# Fitting a nanobody to the acidic, aromatic face of a BrnT toxin

How do you grip a surface where carboxylates sit beside aromatic rings? Charged groups need polar partners to replace the water they lose, while rings favor close, nonpolar packing. That is the problem posed by this site on a BrnT family toxin from Eubacteriales. All structures and binding effects here are computed estimates, untested by experiment.

The target: MLFEWDDNKEKINIVKHGIDFSTAAHVFQDENRIEFFDEVHSEYEDRYITIGQINGIAIIVMVVYTERENAIRIISARKATNQERRMYYDCP

The starting nanobody: QVQLQESGGGLVQAGGSLRLSCAKSGRSSSKYFMGWFRQAPGKEREFVAAIGASFDSTNYADSVKGRFTILRDKGMNTAYLQMNSLEPEDTAVYYCAAGRGTFRRESYYDFWGQGTQVTVSS

Structure prediction before any mutation:
Amino acid sequence: MLFEWDDNKEKINIVKHGIDFSTAAHVFQDENRIEFFDEVHSEYEDRYITIGQINGIAIIVMVVYTERENAIRIISARKATNQERRMYYDCP
Amino acid sequence: QVQLQESGGGLVQAGGSLRLSCAKSGRSSSKYFMGWFRQAPGKEREFVAAIGASFDSTNYADSVKGRFTILRDKGMNTAYLQMNSLEPEDTAVYYCAAGRGTFRRESYYDFWGQGTQVTVSS
């Protein structure tokens, strides 16, 4: 699985959310991650959201991405909200 | 608006294999992710597997991990459930579902097929 991103967007993401994209990419190793369509931001290209755990760090992250021919392009990443963590753990 | 049609159910001996297919059609069907649920007689319907858009974006129930594989075509219009090492406990009606993501809870799935019977004889 290959990853790509815009370096300037990564810098903005670090300032805003404290997460770099190389760290966020590890969410794709979580076999229990959930994925859904980002309907709000899919006007010009299909965007997806995944919510998952990063191994070795006890945090759940939310990652926005799109597919390219041979790579996953990471657009943004942040810690999951309480509601998003509940979705991940399949809790009411 | 989304229509789902399952196929491939039937009778199979324990230890055998079976492959289910589900075709998704209708307006905006590319926005919906596909999953499989099953219901054995006298039991509640339970999650089996779901597949997303990215590489290896799959969820499996613990009871089927390592035996079942969910697959999709490139266009996300057909999902497959490859069932290997089948056991009598896998006997159920299998339902294809289309929903908002690769969730385990059926409340996230808006559209359902009619179901296909899978019977595993001992």

Numbering is sequential along each chain, and residues are the nanobody's unless assigned to the target. The starting design sets its three binding loops, CDR1 to CDR3, against the target's I34–F37 strand and its surroundings. It is our initial lead, and each mutant is built on and compared with the current lead.

## 1. S54R/S57Y/R105K

S54R/S57Y/R105K is predicted to make the nanobody bind far worse. In the lead's CDR2, the S54 backbone hydrogen-bonds to target E67, and S57 bonds to target E35. In CDR3, R105 forms a salt bridge with target D90. The mutant has no reliable pose, so crowding where the small serines sat is only a guess.

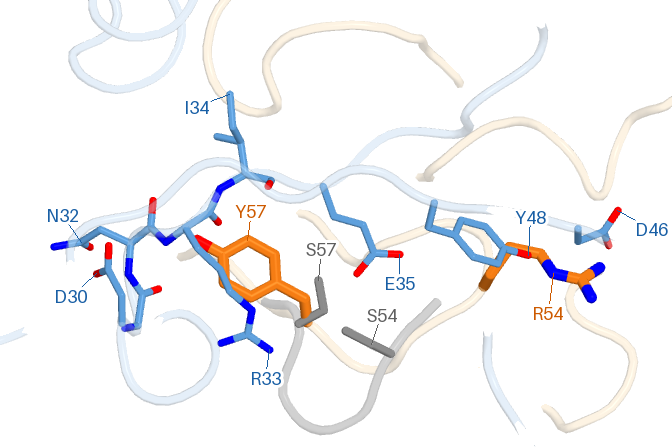
S54R and S57Y on the lead's pose near target R33, E35 and Y48, with old side chains gray, new ones orange and target residues blue. Each close-up shows one of several predicted models, with close polar atoms joined by dashes; the text goes by what most predictions agree on, which may be fewer bonds.

## 2. F33N/S54I/F103L

Our calculations indicate that F33N/S54I/F103L strongly disfavors complex formation. F33 in CDR1 normally rests against target E35, F36, F37 and Y48, and F103 in CDR3 against target I34, F36 and M87. Removing both rings plausibly costs packing, but S54 changes too, and the new placement is uncertain.

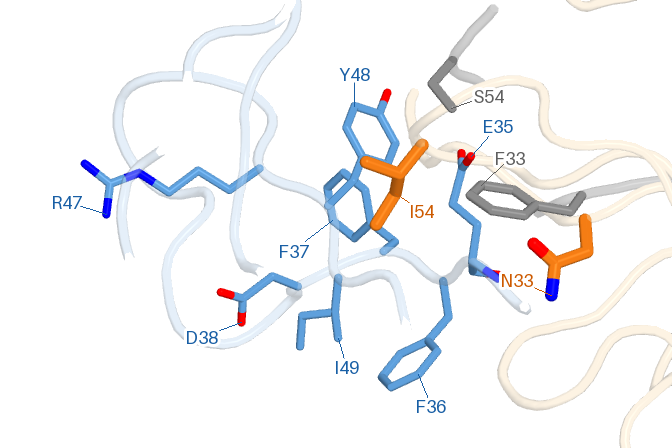
S54I and F33N overlaid on the lead's pose beside target E35, F36, F37 and Y48.

## 3. S54N/R100Q

With S54N/R100Q, predicted binding goes down. Asparagine keeps position 54 polar but enlarges it, while glutamine removes a positive charge from CDR3, where R100 only grazes target E35–F37. Without a dependable pose, we cannot trace the loss to either.

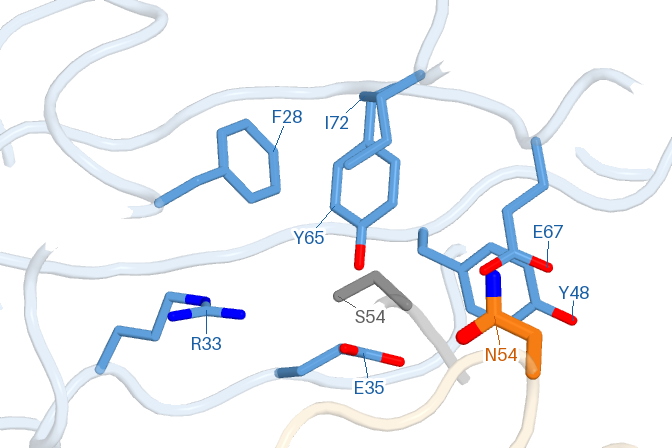
S54N on the lead's pose near target E35, Y65 and E67.

## 4. S54T/N59D

Per the model, S54T/N59D probably lowers affinity sharply. Threonine keeps serine's hydroxyl but adds a methyl branch. N59D puts a negative charge in CDR2, which brushes target E31–I34 at this point. Crowding and repulsion are both possible, though no convincing complex emerges to show them.

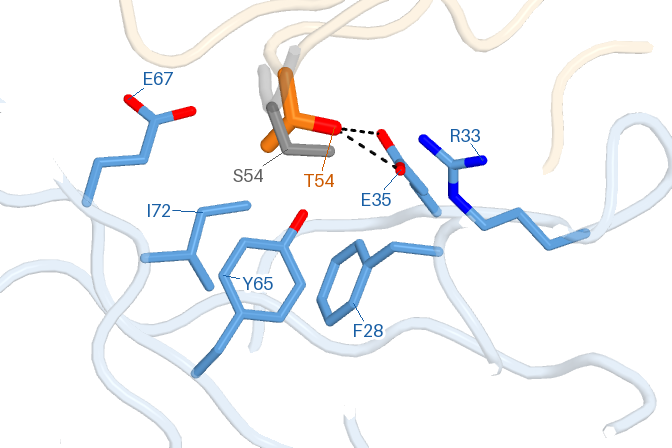
S54T with target R33, E35, Y65 and E67.

## 5. S54I

With S54I alone, modeled binding suffers. The mutant's pose is unresolved, but this time one mutation is responsible. Serine's bond to target E67 uses its backbone, which isoleucine also has. The likely inference is that the side chain must be small for the loop to sit properly.

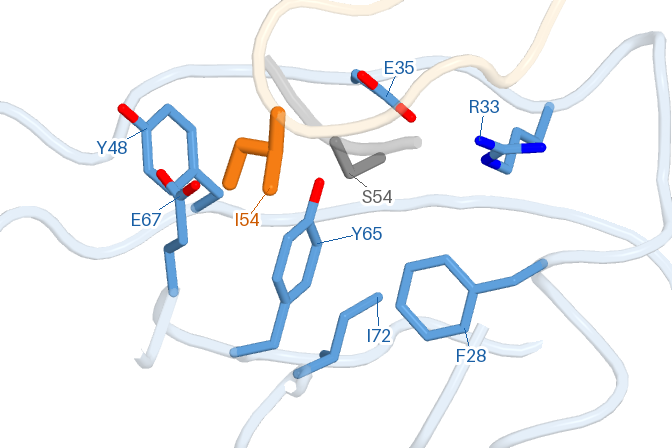
S54I with target F28, E35, Y65 and E67.

## 6. S54L/F55Y/N59G

S54L/F55Y/N59G is expected to make the nanobody bind worse. F55 has no consistent target contact in the lead and N59 only a faint one, and the mutant cannot be placed reliably. Every replacement for S54 so far is larger, and each appears in a less favored design, consistent with limited room.

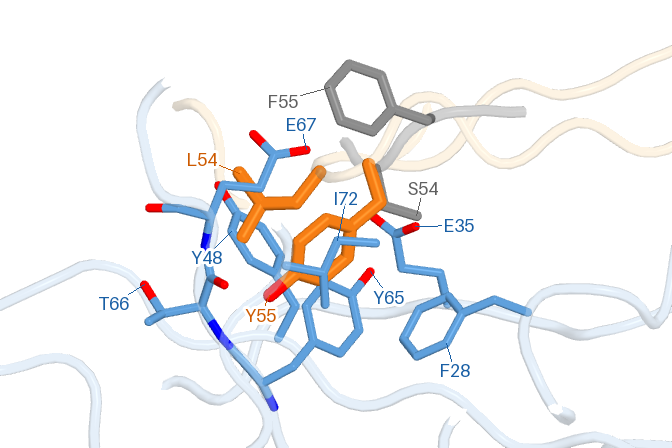
S54L and F55Y on the lead's pose near target Y48, Y65 and E67.

## 7. R100P

The calculations indicate that R100P favors complex formation. Where arginine merely grazed the strand, P100 makes a backbone-to-backbone hydrogen bond with target F37. Proline's ring may steady CDR3 in a shape that presents its carbonyl. Elsewhere, K31 switches its salt bridge from target E39 to D46, and D56 loses its backbone bond to target R33. This mutant becomes the current lead.

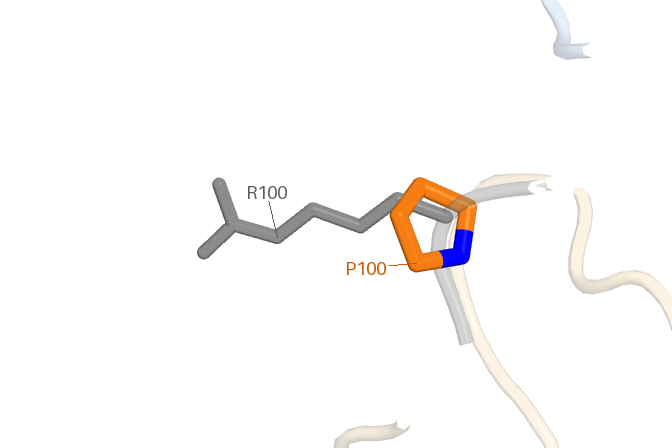
R100P, with no target residue close enough to be drawn.

## 8. S57G/P100D/G101R

Under S57G/P100D/G101R, predicted binding drops steeply. The mutations remove the S57 hydroxyl that bonds to target E35, swap proline for an acid, and replace a glycine skimming target E35 and F36 with a long arginine. Any could disturb the fit along the strand, but the pose is too uncertain to say.

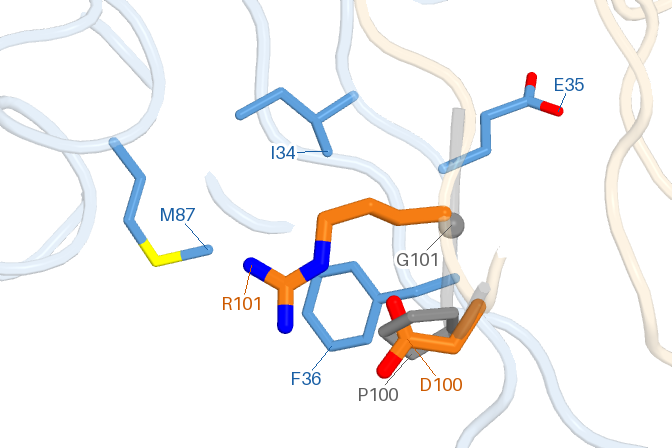
G101R and P100D beside target I34, E35, F36 and M87.

## 9. R104D/R105H

R104D/R105H probably weakens affinity greatly, according to the model. In the lead, CDR3 reaches the target's tail, with R104 against its C91 and R105 paired with its D90. The mutant has no trustworthy pose, but trading two positive charges for an acid and a mostly neutral histidine seems ill suited to that acidic neighbor.

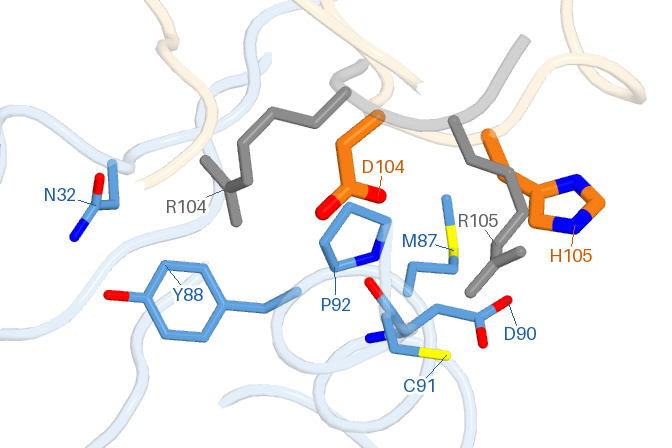
R104D and R105H near target D90, C91 and P92.

## 10. F33Y/R105Y/Y108L

For F33Y/R105Y/Y108L, computed binding suffers badly. Y33 gains a hydrogen bond to target E35 but no longer packs against target F37 or Y48. In CDR3, Y105 cannot form the salt bridge to target D90, and L108 loses tyrosine's hydrogen bond and packing with that same aspartate. The P100 bond to target F37 also disappears. One new bond apparently cannot repay these losses.

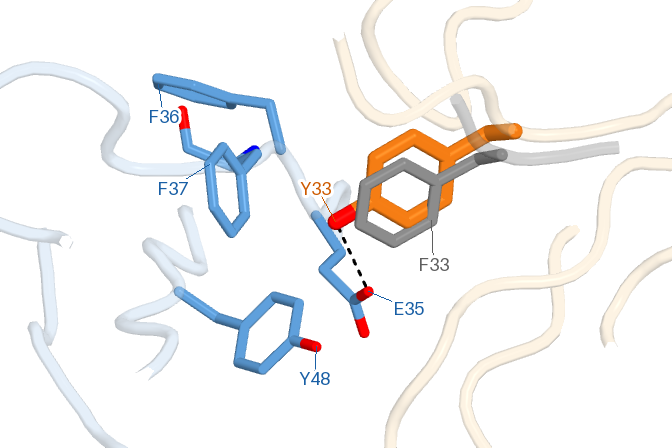
F33Y with target E35, F36, F37 and Y48.

## 11. D56G/T102R

D56G/T102R makes the nanobody a worse binder in the prediction. G56 gives up CDR2 packing against target M1. In CDR3, T102 holds the target E35 backbone through both its own backbone and its hydroxyl. R102 keeps the backbone pairing and bonds to the backbones of target E31 and R33, but brings its charge close to the latter's. Despite new bonds from N59 and R105, A53 loses its bond to target E35 and R105 its salt bridge.

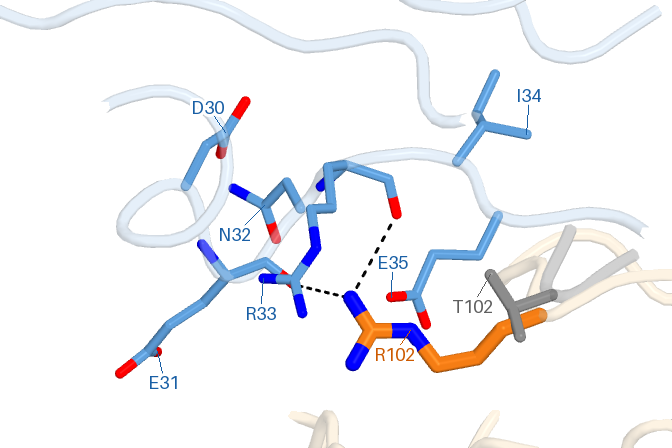
T102R beside target E31, R33 and E35.

## 12. T102F

Our calculations have T102F strongly disfavoring the complex. Phenylalanine lacks the hydroxyl that bonds to the target E35 backbone and needs much more room. No credible pose results, but the single mutation suggests that this spot suits a compact, polar side chain.

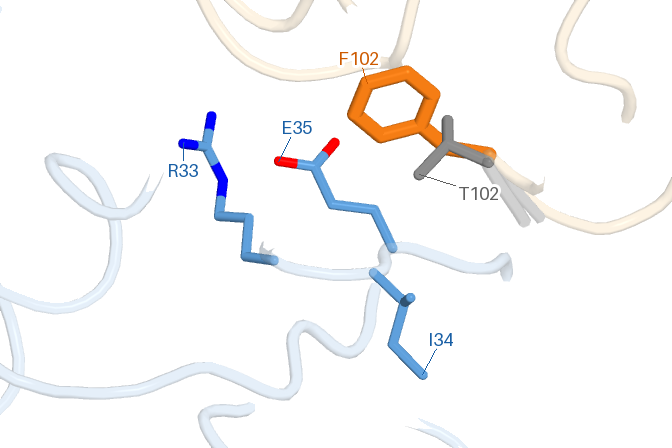
T102F with target R33, I34 and E35.

## 13. S30H/T102F

With S30H/T102F, expected binding goes far down. F102 keeps the backbone pairing with target E35 and packs against it, but the hydroxyl's bond is gone. In CDR1, H30 just brushes target D46, where serine brushed target E39. Other contacts shuffle, and R105 trades its salt bridge with target D90 for a bond to that residue's backbone. Since T102F alone fares similarly, it is the likely cause.

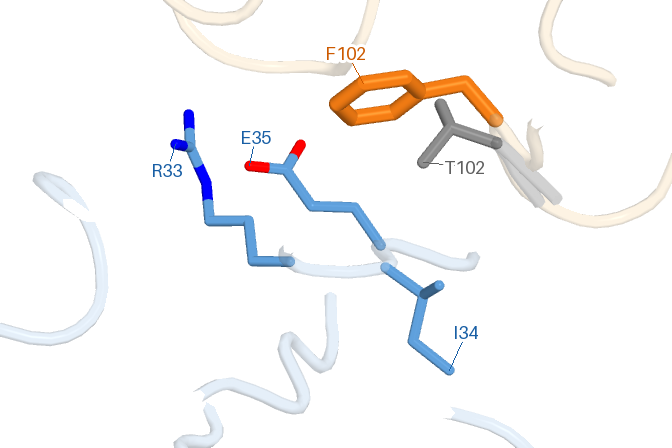
T102F in the double mutant, beside target R33, I34 and E35.

## 14. S30H

Per the model, S30H probably leaves affinity about the same. Histidine forms a hydrogen bond to target E39, and F55 now packs against target E67. A bond at the interface's rim may be worth little because water serves both partners nearly as well. The current lead remains R100P.

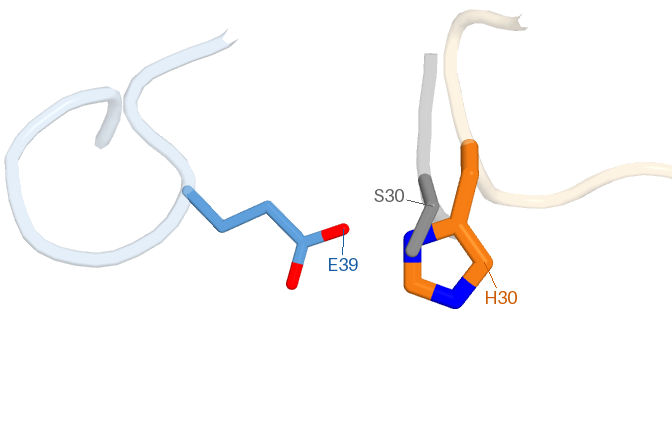
S30H with target E39.

## 15. G52R/P100R/F103H

With G52R/P100R/F103H, modeled binding improves. In CDR2, glycine hardly reached target E35. R52 packs against target R33 and E35 and bonds to the backbones of target E31 and R33, despite the like charge nearby. The restored R100 keeps the backbone bond to target F37, so proline is not required for it, and adds a salt bridge to target E39.

H103 still packs against target I34, exchanging packing on target F36 and M87 for contact with target D90 and a bond to the target M87 backbone. S54 and F55 gain contacts, while F33 and S57 lose some. The new polar pairings plausibly help, though no one mutation can take the credit. All three carry into the new lead.

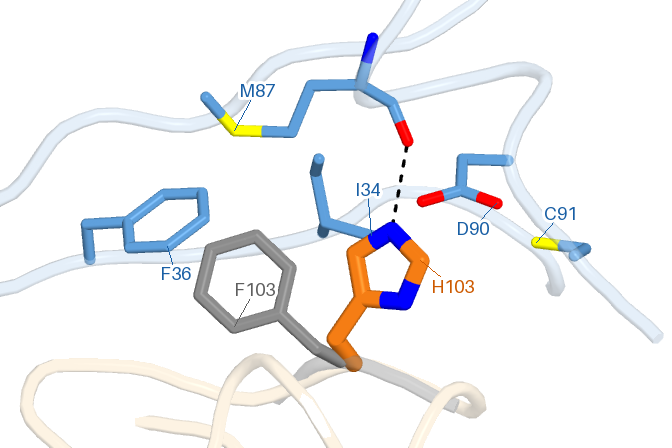
F103H among target I34, F36, M87 and D90.

## 16. A53N/T58A

A53N/T58A is predicted to make the nanobody bind better. In CDR2, N53 keeps alanine's backbone bond to target E35 and its packing on target Y48, and adds hydrogen bonds to target Y65 and E67. F33 regains packing and K31 bridges to target E39, while F55 lets go of target E67 and N70. Position 58 has no stable contact before or after, so asparagine is the likelier contributor, though it is not tested alone. Both mutations join the current lead.

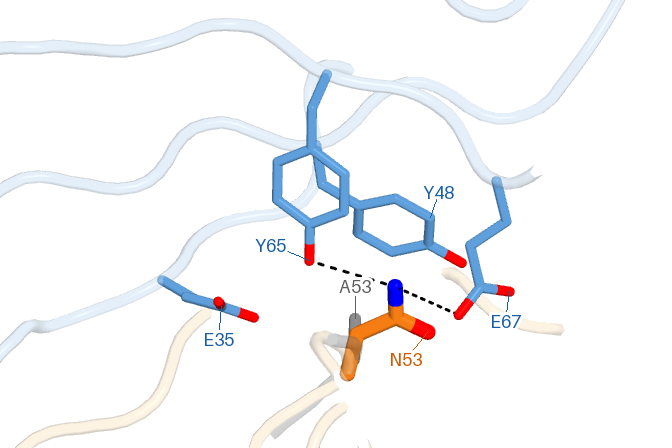
A53N with target E35, Y48, Y65 and E67.

## 17. N53D/R105L

The calculations show N53D/R105L heavily disfavoring complex formation. D53 gains a hydrogen bond to target Y48 but loses those to target Y65 and E67. Unlike asparagine, charged aspartate cannot donate a side-chain hydrogen bond, and it may repel the glutamate. L105 still packs along the target's tail but gives up the salt bridge to its D90 and the bond to its C91 backbone. S54 also loses contacts as CDR1 gains some. Either mutation could drive the decline.

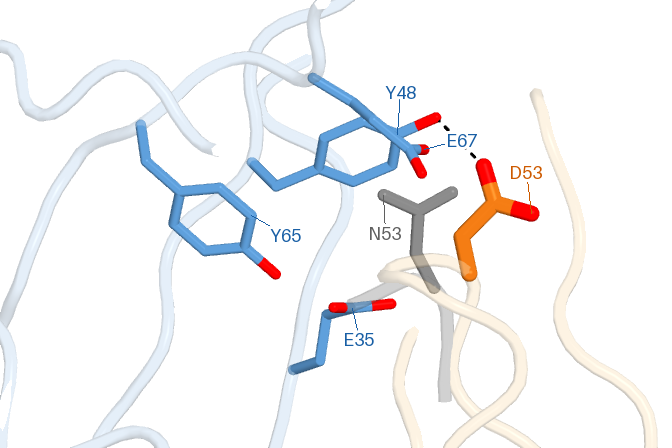
N53D with target E35, Y48, Y65 and E67.

## 18. R105I/Y108P

With R105I/Y108P, predicted binding falls a long way. I105 only grazes target D90, and P108 loses tyrosine's bond to that residue and its packing on target F36 and M87. R104 also slips off target P92. Neither new side chain can pair with a carboxylate, which probably loosens this end of CDR3.

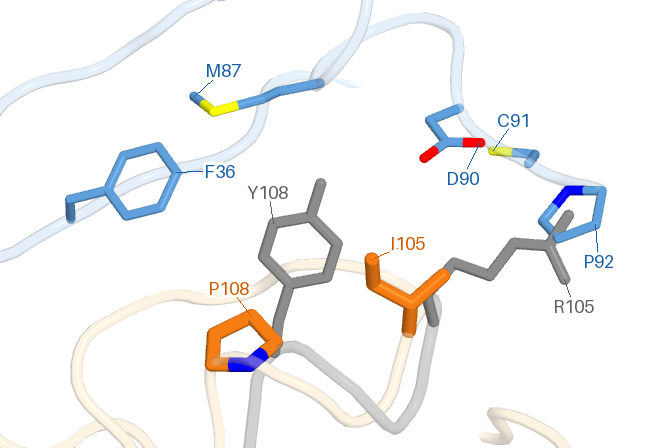
R105I and Y108P near target F36, M87, D90 and P92.

## What this target wants

The best design is mutant 16, which carries G52R/A53N/T58A/F103H relative to the start and has arginine back at position 100. Its modeled interface is confident, and it is predicted to bind far better than the starting nanobody.

Its sequence: QVQLQESGGGLVQAGGSLRLSCAKSGRSSSKYFMGWFRQAPGKEREFVAAIRNSFDSANYADSVKGRFTILRDKGMNTAYLQMNSLEPEDTAVYYCAAGRGTHRRESYYDFWGQGTQVTVSS

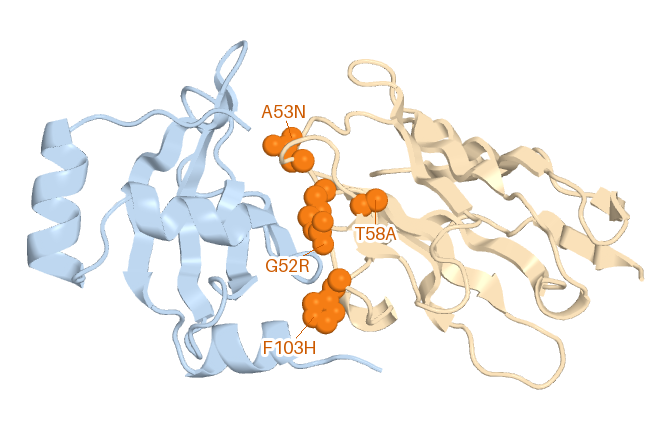
The final complex, with the target pale blue, the nanobody pale orange and side chains that differ from the start as orange spheres.

The predictions favor a binder that follows the target's strand, with backbone bonds from N53, S54 and T102 to target E35 and from R100 to target F37. Small hydroxyl-bearing residues suit positions 54 and 102. Rings supply the packing: F33 against target F36, F37 and Y48, F55 against target M1, F3, F28 and I72, and Y108 against target F36 and M87.

Around that core, the favored design offers hydrogen-bond donors: R52 to the target's backbone, N53 to its Y65 and E67, and H103 to its M87 backbone. Positive charges meet the acids, with K31 and R100 at target E39, framework K65 at target E31, and R105, helped by the Y108 hydroxyl, at target D90.

The clearest things to avoid, on these predictions, are isoleucine at 54 and phenylalanine at 102, with other bulky residues there also suspect. Adding acids near the target's carboxylates and replacing R105 or Y108 look unfavorable too, though that evidence comes only from combined mutations.